Mutating a nanobody against GlnR

The starting design is a 123-residue nanobody directed at GlnR, a helix-turn-helix transcriptional regulator from actinomycetes. Residues are numbered sequentially along each chain shown, without an antibody numbering scheme.

Target sequence: MRPLDPARGVYGISVAADLVGMSVQRLRWYESQELLDPERTAGGTRRYSEDDLYRLRRIDELLEAGLNLAGIAMVLHLQDENQDLHHQLRQQEREDRESTDENGRKRG

Starting nanobody: QVQLQESGGGLVQAGGSLRLSCAASGRTSSLYYVGWFRQAPGKEREFVTAIRVSSGTTNYADSVKGRFTISRDNAKNTAYLQMNSLKPEDTAVYYCAGIVGPLPSRPEFYSYWGQGTQVTVSS

Structure prediction before any mutation:
């Protein structure tokens, strides 16, 4: 089993809808509200990624929590920023360890 | 973590063309879109265009459709904005920007910004 790029669009709209338990119309509505932006093929066909499916489920969770669409957009934006900051922190920690290992090898 | 640097701005007569470049460096794999915004004196920053890094899908503001084209050279991590049929109302500081989420039109959601390049279109 090969690992999948979670950002790569692989699912057609009907399959994506089934996987998240939503109607095709609901997926299109979320896209029209700029809450979701699936990839498209050269012919214009939507392809949903694993990241898109996760985002769809998050939108439903936030609606159930009582947020309106403007609030959902804001929460998703903050979530994206938070994830980016966590990636930056993990990258800095790796670079710090690699620098220590490199310095130790040079004098060891 | 991502640094963006614009180039290619300048003075051009109405009807002319310019090509802007936006070189990206750092952790560029985190970007969903690279986009261009512009700000004229006394106006708010407005969306011009964006390109999705993974697929090359493009979005354009209505005011520039048919005249402006965004493209990206993956090997150079550089986005280009080809501006044709320029009008005096296109005069603005043009900013390259990068976003880590999938909503390309709202400037308040972009995490990374270049310093801007002036485009001036004379009568």
């Amino acid at each position: 089993m090969r690992p999948l790029d979670p950002a790569r669009g692989v699912y057609g709209i009907s399959v994506a809808a089934d996987l998240v338990g939503m109607s095709v119309q609901r997926l299109r509505w979320y896209e029209s509200q700029e809450l979701l932006d699936p990839e498209r093929t050269a012919g214009g066909t939507r392809r949903y990624s694993e990241d898109d499916l996760y985002r769809l489920r998050r939108i439903d969770e936030l609606l159930e929590a009582g947020l309106n669409l403007a609030g959902i957009a804001m929460v998703l934006h903050l979530q994206d920023e938070n994830q980016d900051l966590h990636h930056q922190l993990r990258q800095q920690e790796r670079e710090d360890r690699e620098s220590t290992d490199e310095n130790g090898r040079k004098r060891g | 973590q991502v640094q963006l640097q614009e180039s290619g701005g300048g003075l051009v007569q109405a009807g002319g063309s310019l090509r802007l470049s936006c070189a990206a460096s750092g952790r560029t794999s985190s970007l969903y879109y690279v986009g261009w915004f512009r700000q004229a004196p006394g106006k708010e920053r407005e969306f011009v265009t964006a390109i999705r890094v993974s697929s090359g899908t493009t979005n354009y503001a209505d005011s520039v459709k048919g005249r402006f084209t965004i493209s990206r050279d993956n090997a150079k991590n550089t986005a280009y904005l080809q501006m044709n049929s320029l009008k005096p109302e296109d005069t603005a500081v043009y900013y390259c920007a990068g976003i880590v989420g999938p909503l390309p039109s709202r400037p308040e959601f972009y995490s990374y910004w270049g310093q801007g390049t002036q485009v001036t279109v004379s009568s």

The nanobody lays CDR3 along a target helix. Its Phe109 rests on the target's Ala73, Met74 and His77, Val100 sits against Asp80 and Asp84, and Ser111 and Tyr112 hydrogen-bond to Glu81, Asp84 and Gln88. Pro102 and Leu103 reach across to the target's Arg55, Glu34 and Leu35. Nearby, the nanobody's Tyr33, Arg52 and Ser54 engage the acidic target residues Asp37 and Glu39, while Arg27 in CDR1 pairs with Asp84.

Every structure here is computed, and each mutation's effect is inferred from those models rather than measured. Each trial is compared with the parent sequence, meaning the best design up to that point.

The first trial sets Y112K against the parent sequence, and the predicted advantage goes to the parent. Tyr112, at the end of CDR3, hydrogen-bonds to the target's Asp84 and Gln88. Lysine might seem a natural partner for aspartate, yet the variant cannot be placed reliably on the target. A flexible chain may be a poor substitute for a ring that holds its hydroxyl in position.

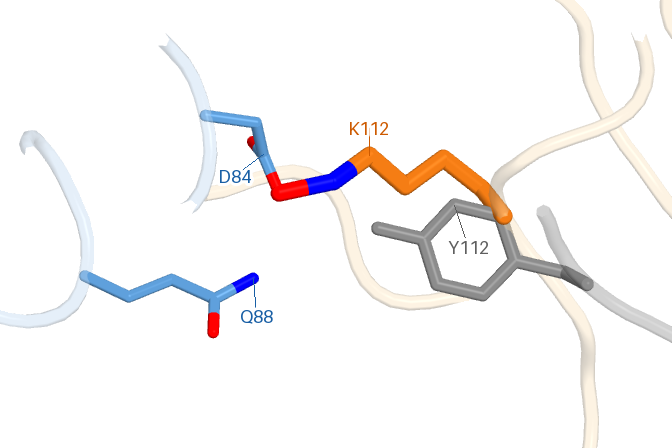
Y112K near the target's Asp84 and Gln88, with the old side chain in gray, the new one in orange and target residues in blue. These views use one predicted model apiece and draw its polar contacts as dashes; the text follows the consensus of the predictions, so the two can differ.

With S30R and E108Y together, the nanobody is predicted to bind far more weakly than the parent sequence. Ser30 in CDR1 only grazes the target's Asp84, and Glu108 in CDR3 only grazes His77. Both replacements are larger, and no dependable binding arrangement emerges. Crowding is possible, but the loss cannot be assigned to either mutation.

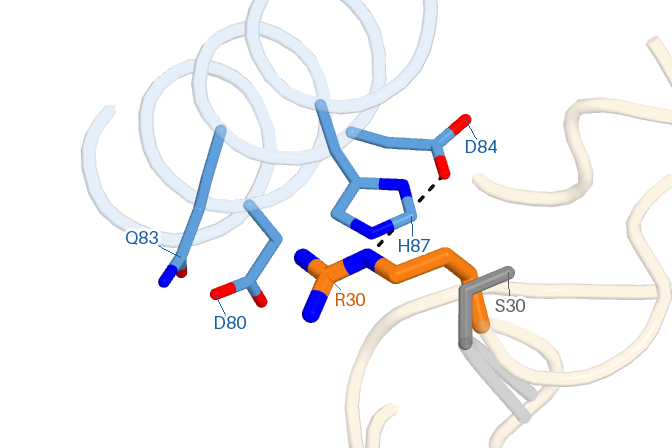
S30R beside the target's Asp80, Gln83, Asp84 and His87.

The modelled grip of the P104R variant tightens. Pro104 in CDR3 has no lasting contact, whereas arginine lies against the target's Glu34 and hydrogen-bonds to its backbone. The loop also resettles: Leu103 gives up packing on Glu34 and Leu35 but gains a backbone hydrogen bond to Asp37, which Pro102 now touches too. In CDR2, Ser55 leaves the target's Glu39. A long, positive side chain plausibly suits this acidic patch enough to offset the nearby like charge of the target's Arg55. P104R joins the parent sequence.

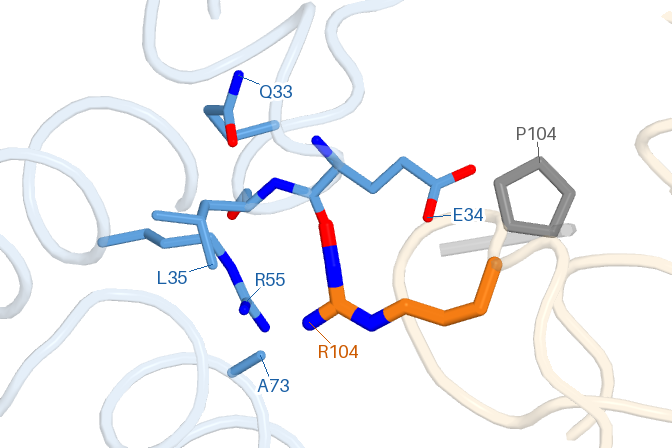
P104R, with the old binder laid onto the new pose, near the target's Gln33, Glu34, Leu35, Arg55 and Ala73.

Under R52H, predicted affinity falls steeply. Arg52 in CDR2 forms a salt bridge with the target's Asp37, hydrogen-bonds to that residue's backbone and lies against Glu39. With histidine, the model finds no convincing complex. Histidine is shorter and mostly uncharged, so it probably cannot supply the reach or charge this loop calls for.

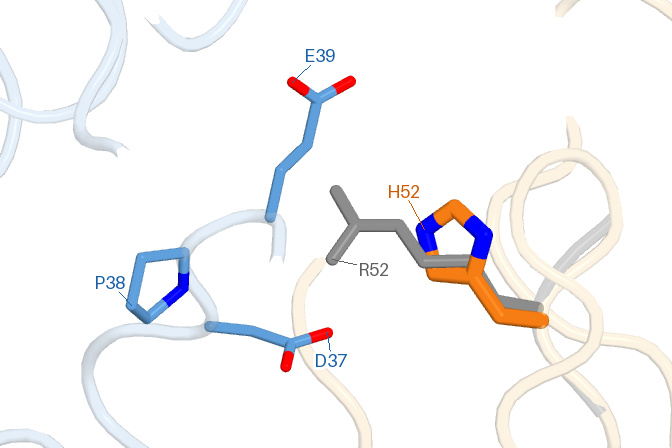
R52H next to the target's Asp37, Pro38 and Glu39.

In silico, P102S should lower affinity. Pro102 in CDR3 nestles against the target's Asp37 and Arg55, while serine only brushes these residues and Asp80. The proline ring likely both fills this space and stiffens the loop, and a small, flexible residue does neither.

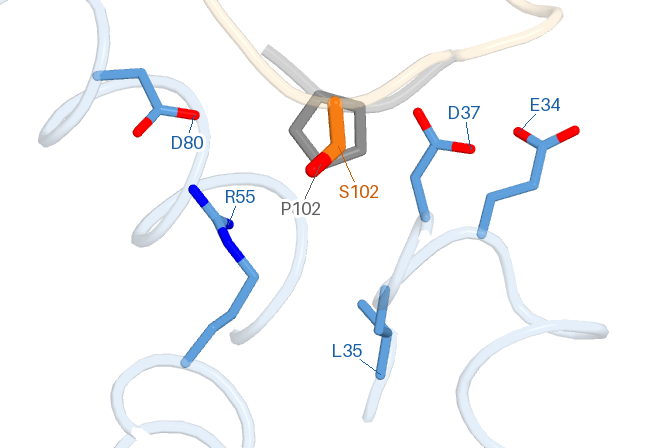
P102S among the target's Glu34, Leu35, Asp37, Arg55 and Asp80.

Comparing F109Q with the parent sequence gives the parent a large predicted advantage. Phe109 covers the target's Ala73, Met74 and His77, a comparatively nonpolar patch on an otherwise acidic helix. Glutamine offers a polar amide in place of that broad, greasy ring, which may be why the variant's position on the target becomes uncertain.

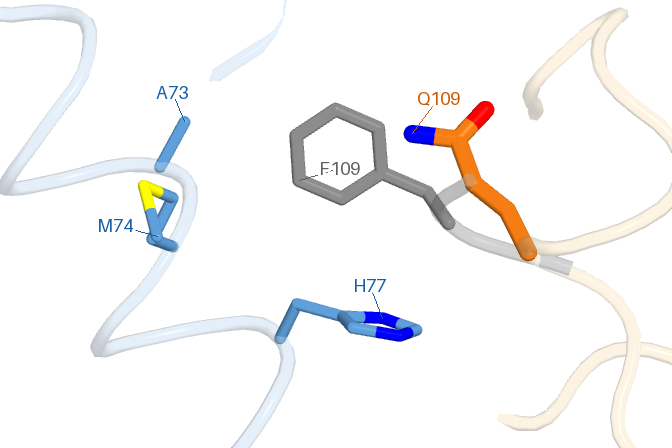
F109Q facing the target's Ala73, Met74 and His77.

The G101L variant is expected to bind much more weakly than the parent sequence. Gly101 in CDR3 makes only glancing contact with the target's Asp80, and the leucine variant has no trustworthy placement. A lightly contacting glycine need not mark an empty pocket. There may be no room for a side chain, or the loop may need backbone angles that glycine adopts most easily.

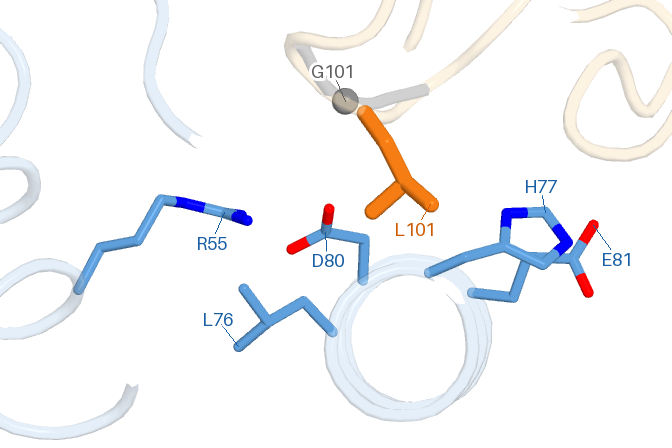
G101L, with the variant laid onto the earlier design's pose, near the target's Arg55, Leu76, His77, Asp80 and Glu81.

With S105R and F109H, the predicted grip loosens. Ser105 in CDR3 hydrogen-bonds to the target's Glu34 through both backbone and side chain, while arginine finds no stable partner. His109 keeps contact with His77 but lets go of Ala73 and Met74. Elsewhere, light packing shifts around the target's Glu81, Asp84 and Gln88. Both mutated positions lose contacts, so either could contribute.

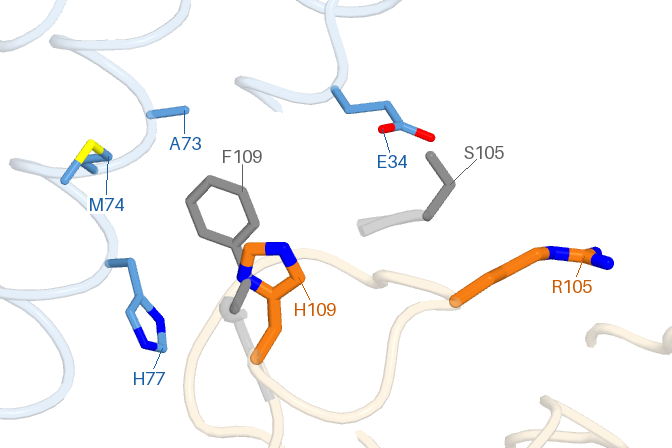
F109H and S105R with the target's Glu34, Ala73, Met74 and His77.

Under G101K and F109L, computed affinity drops sharply, and the complex is too uncertain for new contacts to be read. Lysine could in principle pair with the target's Asp80, but it adds bulk where leucine has already fared poorly. Meanwhile, position 109 loses the ring that covers Ala73, Met74 and His77. This trial cannot separate the two effects.

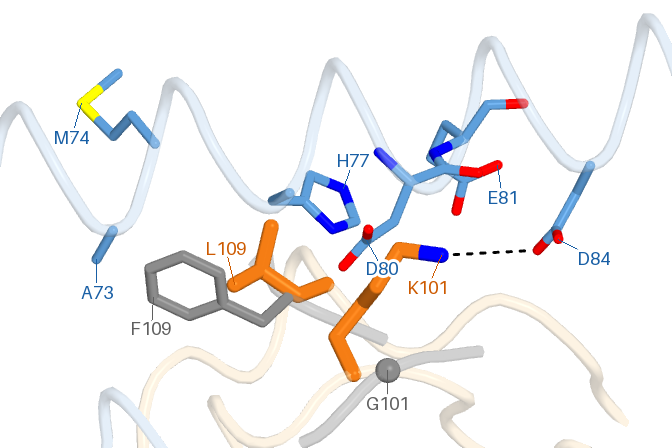
F109L and G101K along the target's Ala73, Met74, His77, Asp80, Glu81 and Asp84.

In silico, R27T and S29D together should raise affinity substantially. In the current parent sequence, Arg27 merely leans on the target's Gln88, without its original salt bridge, and Ser29 has no consistent contact. Thr27 packs against Gln88 and Gln91 and hydrogen-bonds to Gln88 through its backbone. Asp29 rests on His87 and hydrogen-bonds to it. Ser30 and Tyr112 also settle against the target's Asp84, and Arg52 adds a salt bridge to Glu39. Short polar side chains seem to let CDR1 sit snugly on the helix, though the credit belongs to the pair. Both mutations are carried forward.

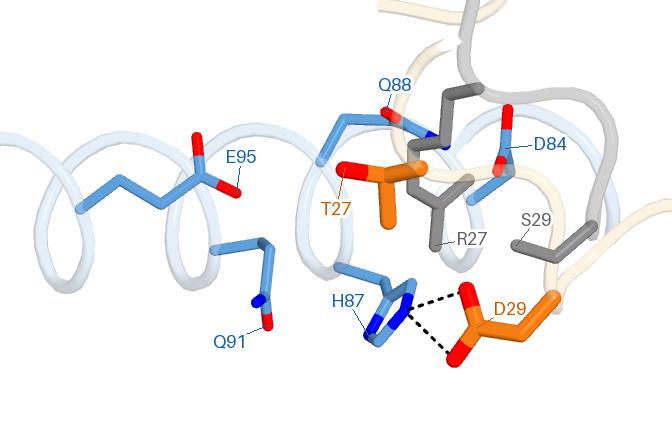
R27T and S29D beside the target's Asp84, His87, Gln88, Gln91 and Glu95.

Set against the new parent sequence, S105G with F109W is at a large predicted disadvantage. Gly105 makes a backbone hydrogen bond to the target's Glu34, which serine only skims in this parent. Trp109 touches Ala73, Met74 and His77, just as phenylalanine does. The contacts do not explain the loss. A looser loop or an oversized ring could be responsible.

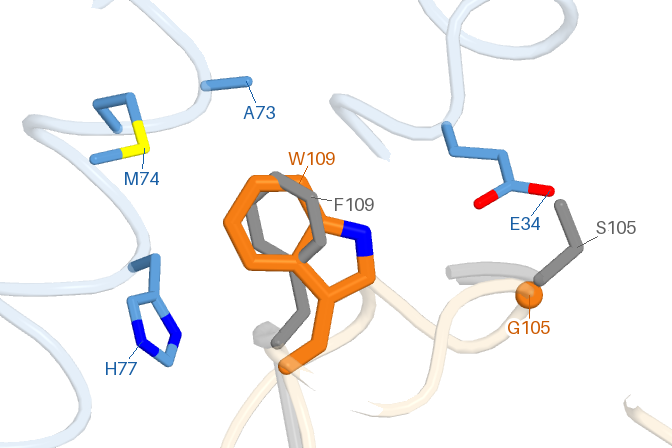
F109W and S105G near the target's Glu34, Ala73, Met74 and His77.

The R52F variant is predicted to bind far more weakly than the parent sequence. Arg52 now forms salt bridges with both Asp37 and Glu39 of the target, and with phenylalanine no credible complex forms in the model. The ring has neither charge nor hydrogen-bond donors. Together with the histidine result, this suggests that bulk cannot replace arginine's polar interactions.

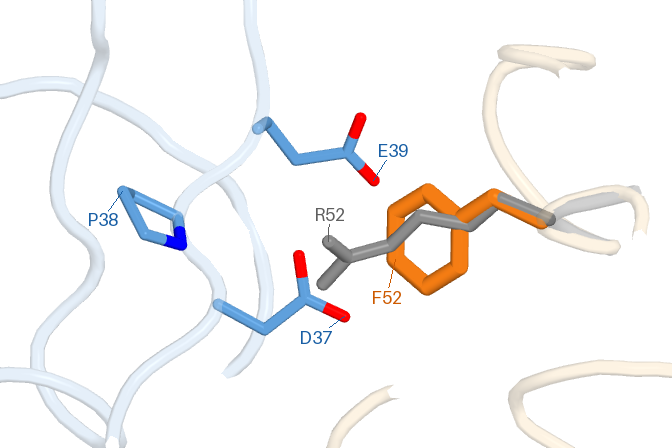
R52F, with the variant laid onto the earlier design's pose, by the target's Asp37, Pro38 and Glu39.

When F109Q is tried on the current parent sequence, the modelled grip again loosens greatly. The ring on the target's Ala73, Met74 and His77 is gone, and the nanobody has no well-defined seat. The added CDR1 contacts apparently cannot compensate for a polar residue here.

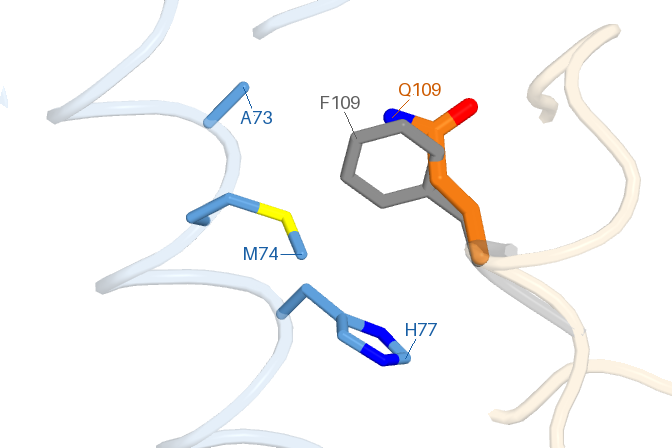
F109Q, with the variant laid onto the earlier design's pose, opposite the target's Ala73, Met74 and His77.

Under T27Q and Y110N, expected affinity moves far downward. Thr27 fits against the target's Gln88 and Gln91, while Tyr110 in CDR3 hardly reaches His77. The variant yields no reliable arrangement. Longer glutamine may unseat CDR1, or the tyrosine may support the shape of CDR3, but neither mutation is tested alone.

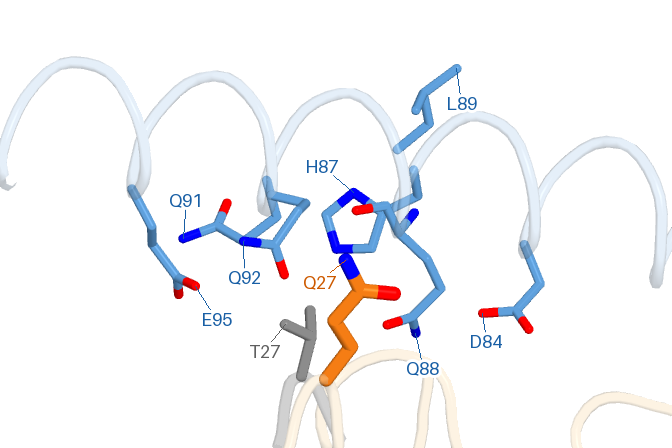
T27Q near the target's Asp84, His87, Gln88, Leu89, Gln91, Gln92 and Glu95.

In silico, L103A should raise affinity. In the parent sequence, Leu103 contacts the target only through a backbone hydrogen bond to Asp37. Alanine loses that bond and just brushes Glu34, but neighbouring Pro102 gains packing against the target's Leu35. Trimming a large, unused side chain may let the loop settle more closely. L103A enters the parent sequence.

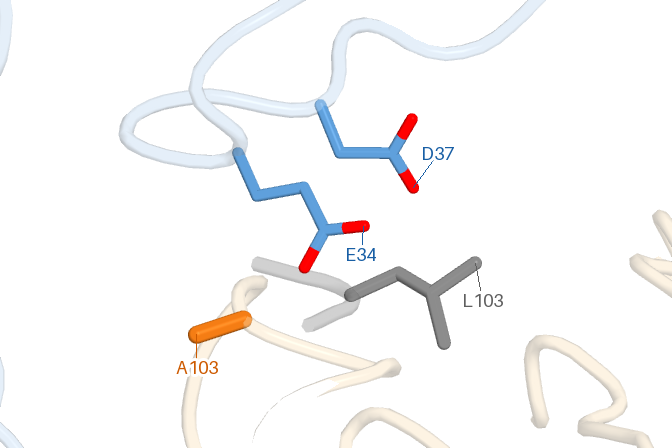
L103A beside the target's Glu34 and Asp37.

S55K against the parent sequence is roughly a tie in predicted binding. Ser55 in CDR2 has no regular partner, and lysine reaches the target's Glu39 without forming a salt bridge. At this probably exposed edge, an opposite charge seems to add little, and serine stays.

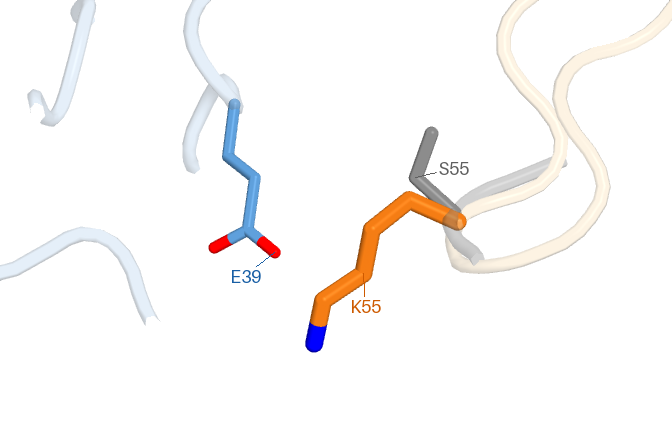
S55K next to the target's Glu39.

With F109L alone, the nanobody is expected to bind much more weakly than the parent sequence. Leucine touches the target's His77 and makes a backbone hydrogen bond to it, but no longer covers Ala73 or Met74. Farther away, the nanobody's Gln1 and Thr27 lose their hold on Gln88. Hydrophobicity alone appears insufficient, and the flat phenyl ring may help align the nanobody along the whole helix.

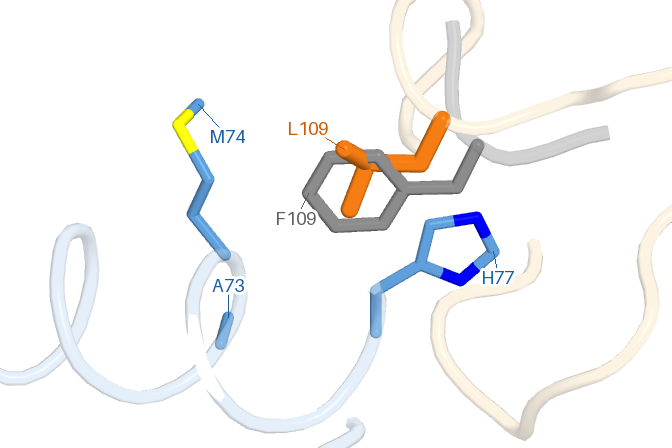
F109L against the target's Ala73, Met74 and His77.

The best design overall carries R27T, S29D, L103A and P104R. It is predicted to bind far better than the starting nanobody, with a confidently modelled interface.

Final nanobody: QVQLQESGGGLVQAGGSLRLSCAASGTTDSLYYVGWFRQAPGKEREFVTAIRVSSGTTNYADSVKGRFTISRDNAKNTAYLQMNSLKPEDTAVYYCAGIVGPARSRPEFYSYWGQGTQVTVSS

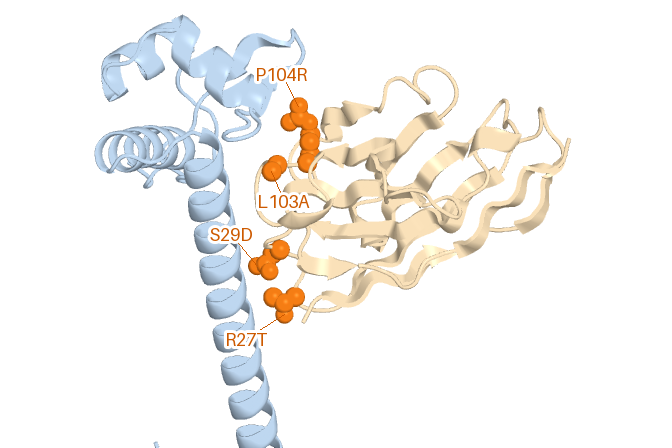
The final complex, with the target in pale blue, the nanobody in pale orange and the side chains that differ from the start as orange spheres.

The predictions favor a binder that holds both the target's helix and its acidic loop. On the helix, the patch of Ala73, Met74 and His77 prefers phenylalanine at binder position 109, since every variant replacing it fares worse, alone or paired. Val100, Ser111 and Tyr112 cover the target's Asp80, Glu81 and Asp84, with tyrosine preferred over lysine at 112. Farther along, the short polar pair Thr27 and Asp29 suits the target's His87, Gln88 and Gln91.

At the acidic loop, the models favor arginine at binder positions 52 and 104, both of which form salt bridges with the target's Asp37 in the final design. The binder's Tyr32, Tyr33, Ser54 and Ser105 add hydrogen bonds around Glu34, Asp37 and Glu39. CDR3 fares best with glycine at 101, proline at 102 and a small alanine at 103. The predictions argue against adding bulk at 101, replacing Arg52 with a ring, or adding positive charge simply because the target is acidic, as charge appears to help only where the side chain fits and reaches a partner.